Replacements in a minibinder against a histidine-containing phosphotransfer protein

The target was a histidine-containing phosphotransfer protein from Mesangiospermae.

Target sequence: MESDRLQKLYIDFASVVFREGFLDNQYTQLQQLQDESEPKFVLQVGTLFLEDSGKLINGLRSILDQQDVDFEKLDACVRKLMGSSASIGARRVKNVCMAFHNSCKKGSKEGCLKCLQQVAQEYLLVKRKLETLFKLETQILAAGGSVPLLSQ

Starting binder: DEIREVLSLILNLLEIFKLGDVEDAVDEFEDFLDRFKKLSKEAKKRYIKIAEKVLKLMEKQVAKSENREEYKEALEVIKEILKIAKEILEKEEE

This is the structural model for those sequences.
């Protein structure tokens, strides 16, 4: 069946995404919240994360473009991105945010600029992975199948 | 649009638990109150239904991870948030 083929492709792709640390078990917990009452929960939450995180990264860029960097304001934005990443299971983005937070505490503009480049890169990578997962999930549902519960 | 706001508040709930850091919880709680009160009754009910599922999953995680004391404290904050959300909705239904 077409849904069986798509489910296998989804599991195979997701296994790579988890193995490489783009997502962690929190993503699986989000899947457990999806049911008939909230049938698009993971897609909706994941899309919201991507939109909000994009705005947060632009905000980080704007703060670091100032002549006098407000490191408390910068750290607040980093902590928001860290929390959002943790809540969706975006482990690699969260880990860069941890390093970014440390650079904010040291008041190191050079360290923060390096972390900004890294977090922007990791964000784009996990964005691509999530968009592929969402596309496959949509295709599975359209073929009359159910989205498999992923395991680490 | 209200669906997006409900889901945003649910993500904030997950954030409190996942990080286990309750020091920011006061600011998050004030933000929650402001945003939750603005929701329609239907959206408030939707939030509470999803938040109850979140709480059940988190209780299972804490039970399995008995050595994670900060997550137990975060869980209690989340229970209080849910309690207050229910009280707000109940007053509006009077």

All structures and binding effects here were computed rather than measured, and may be mistaken.

Mutant 1. The starting binder, the first baseline, received L7->I and R46->W. L7 had rested against target F41, Q44 and V45, and R46 had formed a salt bridge with target E38. With these replacements, the binder was predicted to bind far worse. I7 kept the leucine's contacts and added target L48, while W46 hydrogen-bonded to E38. Losing that charge pair may have hurt, although binder K49 formed a substitute, and the β-branched isoleucine may have suited its helix poorly.

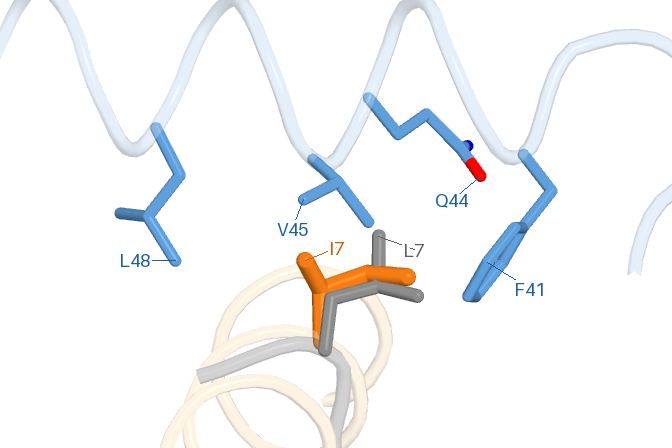
L7->I beside target F41, Q44, V45 and L48, with the old side chain gray, the new one orange and target residues blue. The close-ups each come from a single predicted structure, whose polar contacts are dashed; the text goes by what most predictions agree on, which may be fewer bonds.

Mutant 2. The starting binder received L7->F and K18->Q, both in helix 1. L7 had touched target F41, Q44 and V45, and K18 had touched target Q26 and A86. This variant's predicted affinity rose above the baseline, and it became the new baseline. F7 lay against F41 and Q44, Q18 against A86 and target S87, and binder L14 gained target L30. Aromatic packing or a better-seated helix could explain the gain, but neither replacement was tested alone.

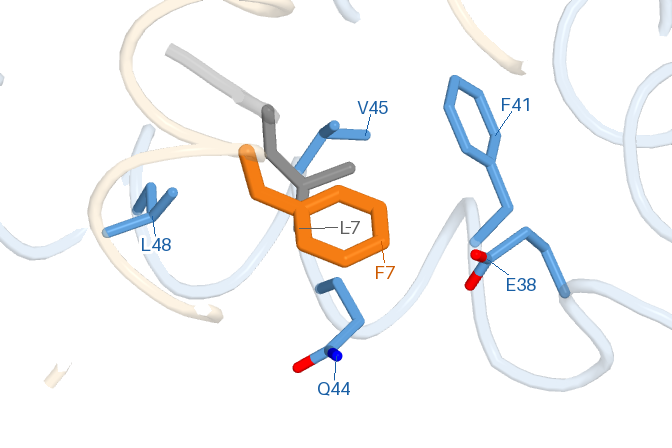
L7->F beside target F41, Q44 and V45.

Mutant 3. The replacements were L11->T and Q18->R. L11 had nestled against target L48 and F49, and Q18 against target A86 and S87. Together they were a predicted setback for binding. T11 only grazed the target, probably being too small and polar for this hydrophobic patch. R18 gained a salt bridge to target D24 and a hydrogen bond to target Q26, but also approached the like charge of target K94.

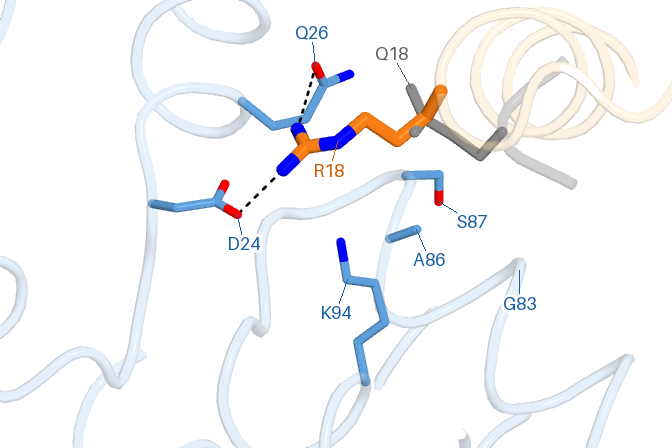
Q18->R among target D24, Q26, A86 and K94.

Mutant 4. L19->E altered a contact with target G83, and K53->L replaced a helix 3 lysine that had a salt bridge to target D35 and a hydrogen bond to target S37. The mutant came out behind the baseline in the prediction. E19 merely brushed target R79 and G83, and L53 hardly reached target L33. Leucine could not reproduce the lysine's polar bonds to the target loop, a plausible part of the loss.

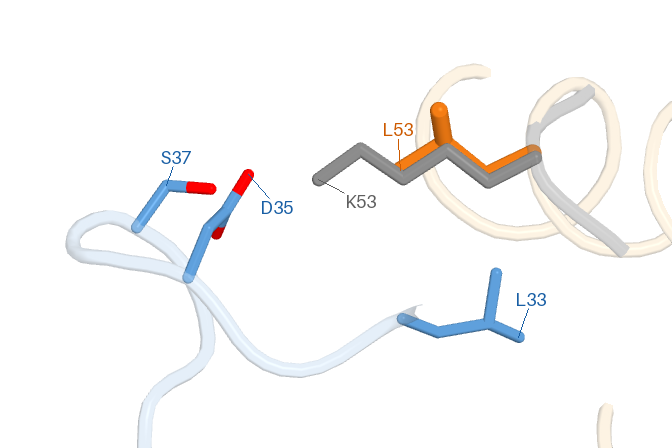
K53->L near target L33, D35 and S37.

Mutant 5. The replacements were F7->R, facing target F41 and Q44, and K53->G, facing target D35 and S37. Once these were made, modelled binding was far worse. R7 stayed against F41, hydrogen-bonded to Q44 and paired with target E38, but G53 lost the loop bonds and binder L11 lost target L48. Likely costs included a charge beside hydrophobic residues and a helix-weakening glycine.

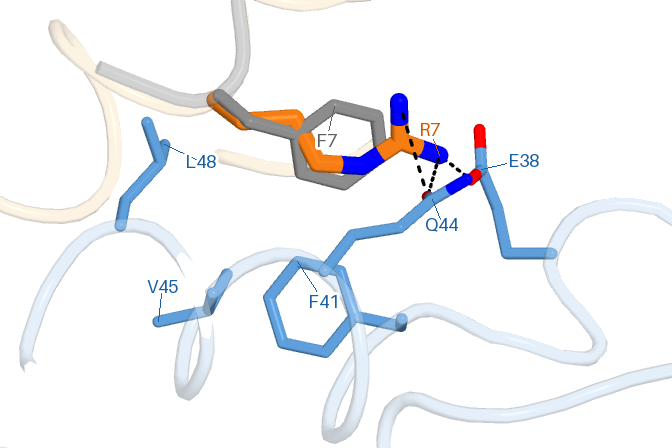
F7->R beside target E38, F41 and Q44.

Mutant 6. This mutant combined F7->N with L11->F. F7 had touched target F41 and Q44, and L11 target L48 and F49. Its expected affinity sank below the baseline. N7 still met F41 and hydrogen-bonded to Q44, while F11 left L48 and spread over target V45, F49, S84 and S87. Asparagine probably covered F41 less well, though the bulkier F11 could also have been responsible.

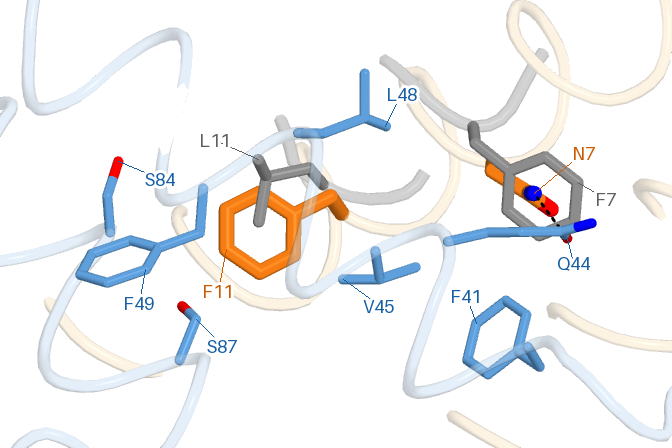
L11->F and F7->N with target F41, Q44, V45, F49, S84 and S87.

Mutant 7. The replacements were E15->T and K60->R. E15 had lain over target G83 and S84, with hydrogen bonds to S84 and S87, whereas K60 had no lasting target contact. Introduced together, they were a computed improvement, and this mutant became the baseline. T15 stayed on G83 and S84 without those bonds, and R60 just skimmed target Q32. Binder L11, Q18 and L19 gained target V45, G83 and R79, respectively. A compact, neutral side chain may have let helix 1 settle closer, although its effect was not separated from that of R60.

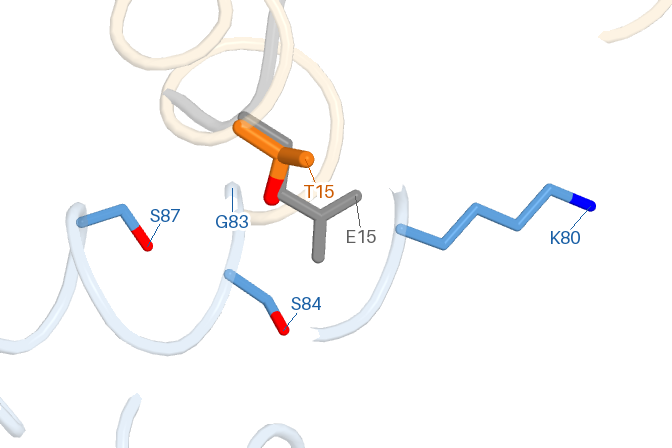
E15->T over target G83, S84 and S87.

Mutant 8. F7->M was paired with L14->W. F7 had contacted target F41 and Q44, and L14 target L30. In the calculation, this pair finished behind the baseline. M7 kept both partners and added target V45. W14 left L30 for target Q26 and S87, hydrogen-bonding to the S87 backbone. Since methionine preserved its contacts, the large indole's departure from a hydrophobic partner seemed the likelier cost.

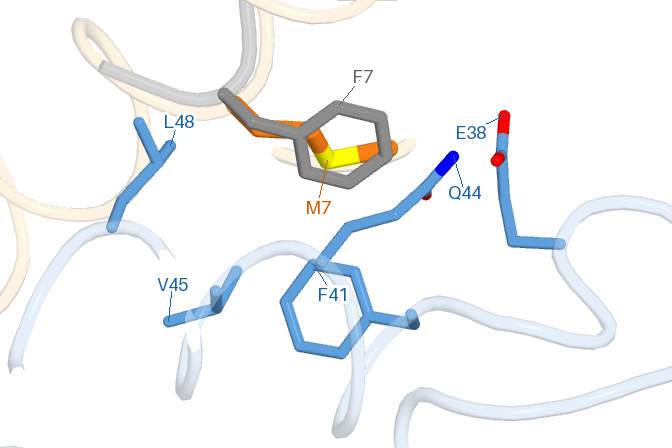
F7->M beside target F41, Q44 and V45.

Mutant 9. The replacements were R4->K and E23->K. R4 had leaned on target L48 and formed a salt bridge with target E51, near the like-charged target K55; E23, in helix 2, had no steady partner on the target. With both made, the binder was predicted to bind about equally well, so the baseline stood. K4 retained L48 and E51, as suited another long, positive side chain, and K23 stayed off the interface.

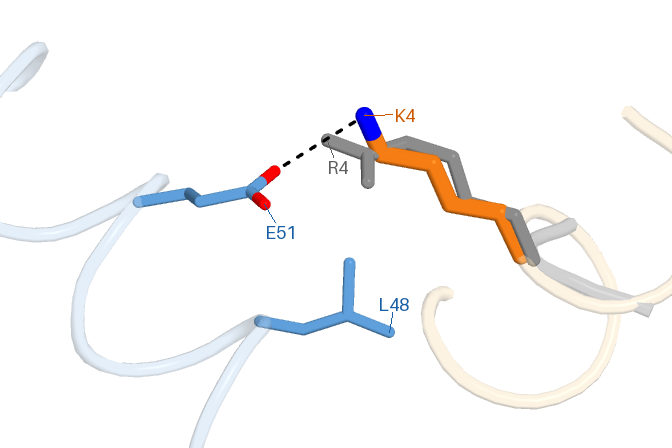
R4->K beside target L48 and E51.

Mutant 10. R4->T changed the residue touching target L48 and E51, and T15->Y the one over target G83 and S84. The variant's computed affinity fell below the baseline. T4 lost the salt bridge and scarcely reached L48. Y15 added target K80, but binder L11 lost target V45. Threonine may have been too short at position 4, or tyrosine too bulky for the close approach to G83.

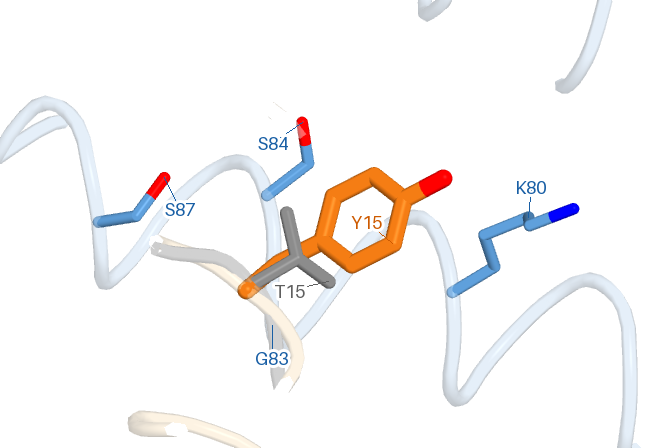
T15->Y near target K80, G83 and S84.

Mutant 11. R4->K, facing target L48 and E51, was now combined with L82->Y in helix 4, where leucine had made no regular target contact. The pair was a neutral change for predicted binding, and was not kept. K4 again held both partners, and Y82 remained away from the target. Lysine thus appeared to be an adequate stand-in for arginine.

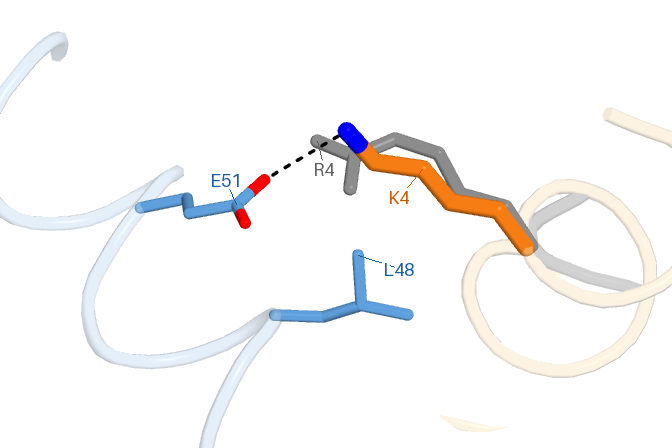
R4->K with target L48 and E51.

Mutant 12. The replacements were L14->I and Q61->G. L14 had touched target L30, and Q61 had hydrogen-bonded to target Q26. The prediction placed this mutant behind the baseline. I14 touched target S87 instead, G61 lost its bond, and binder L11 came away from target V45 and L48. Altered branching may have shifted helix 1, or glycine may have loosened helix 3.

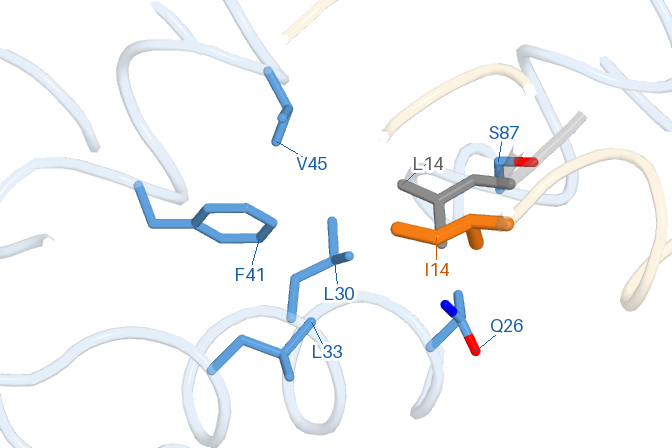
L14->I near target L30 and S87.

Mutant 13. This mutant carried I3->S and F7->L. I3 had only grazed target Q44, while F7 had rested on target F41 and Q44. After these replacements, the binder was expected to bind about as well as the baseline, which was retained. S3 made no lasting contact, and L7 kept both partners, though binder L14 lost target L30. Position 7 apparently did not need a ring, suggesting that K18->Q had mattered in mutant 2.

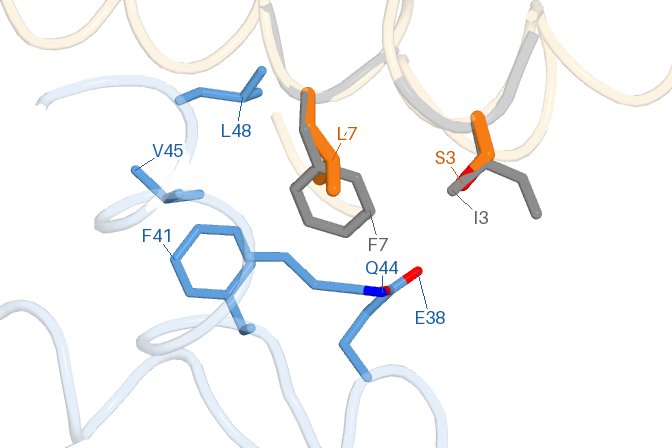
F7->L and I3->S near target F41 and Q44.

Mutant 14. The replacements were L19->M and L57->N. L19 had touched target R79 and G83, and L57 target Q29 and L33. Predicted affinity stayed roughly level with the baseline, so neither was adopted. M19 kept only R79, while N57 stayed against L33 and hydrogen-bonded to Q29. That bond may have offset the smaller hydrophobic surface. Binder L14 again lost target L30, so that contact alone seemed dispensable.

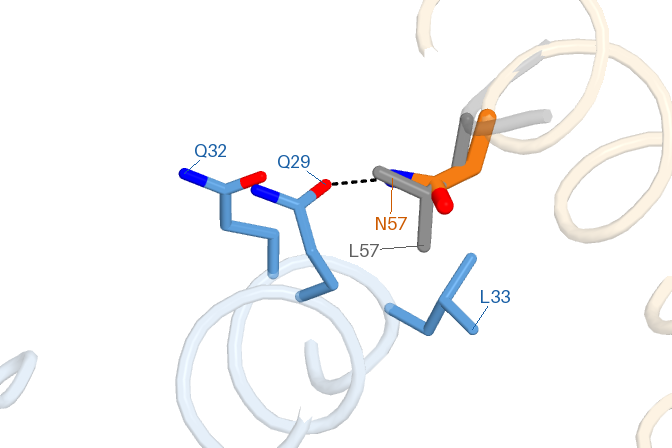
L57->N beside target Q29 and L33.

Mutant 15. R4->E reversed the charge next to target L48, E51 and K55, and F7->M replaced the ring on target F41 and Q44. Together they were about neutral for modelled binding, leaving the baseline unchanged. E4 still touched L48 despite facing the like-charged E51, and M7 added target V45. Reaching L48 may therefore have mattered more than the salt bridge, unless methionine compensated. The tolerance of M7 also pointed toward W14 as the cost in mutant 8.

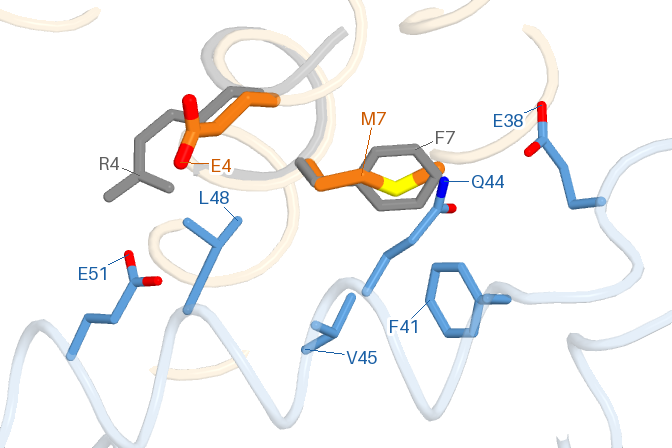
F7->M and R4->E with target F41, Q44, V45, L48 and E51.

Mutant 16. The replacements were I10->Y and D24->S. Binder I10 had sat against target F41, and binder D24 had formed a salt bridge with target R79. This mutant came out far behind the baseline in the prediction. Y10 still touched F41, but S24 lost the bridge, and binder L11, L14 and K53 lost target V45, L30 and S37, respectively. Crowding by tyrosine, the missing charge pair, or both could have been responsible.

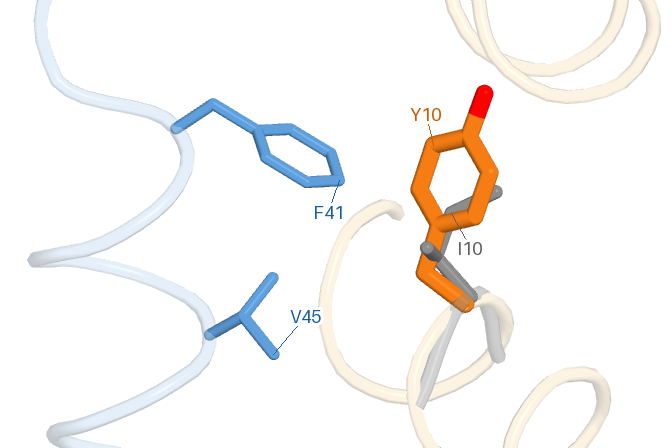
I10->Y beside target F41 and V45.

The best design overall was mutant 7, which carried L7->F, E15->T, K18->Q and K60->R and was predicted to bind better than the starting binder.

Final binder: DEIREVFSLILNLLTIFQLGDVEDAVDEFEDFLDRFKKLSKEAKKRYIKIAEKVLKLMERQVAKSENREEYKEALEVIKEILKIAKEILEKEEE

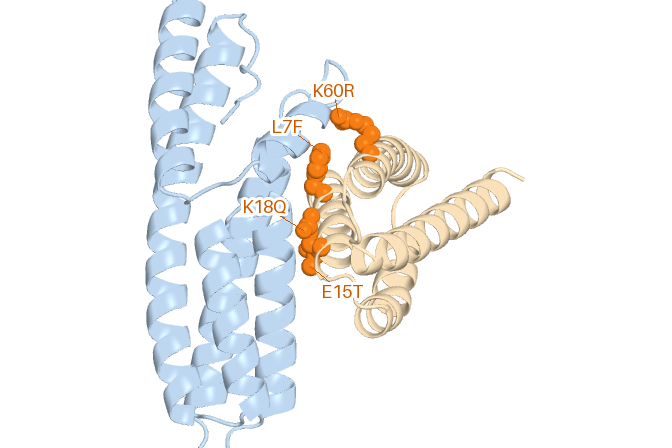
The final complex, with the target pale blue, the binder pale orange and side chains differing from the start as orange spheres.

For this target, the predictions favored a hydrophobic face on binder helix 1: phenylalanine, leucine or methionine at position 7 and isoleucine at 10 against target F41, leucine at 11 against target V45, L48 and F49, and leucine at 14 near target L30. They favored compact, neutral T15 and Q18 over target G83 to S87, and a side chain at position 4 long enough to reach target L48. Around this core, the best design kept salt bridges from binder D24, R46 and K53 to target R79, E38 and D35, and a hydrogen bond from binder Q61 to target Q26. Binder positions 3, 19, 23, 57 and 82 tolerated some change.

Because replacements came in pairs, the cautions were inferences. The predictions disfavored polar residues at binder positions 7 and 11, large rings at 10, 11, 14 and 15, glycine in helix 3, and removal of the charges at 24, 46 and 53.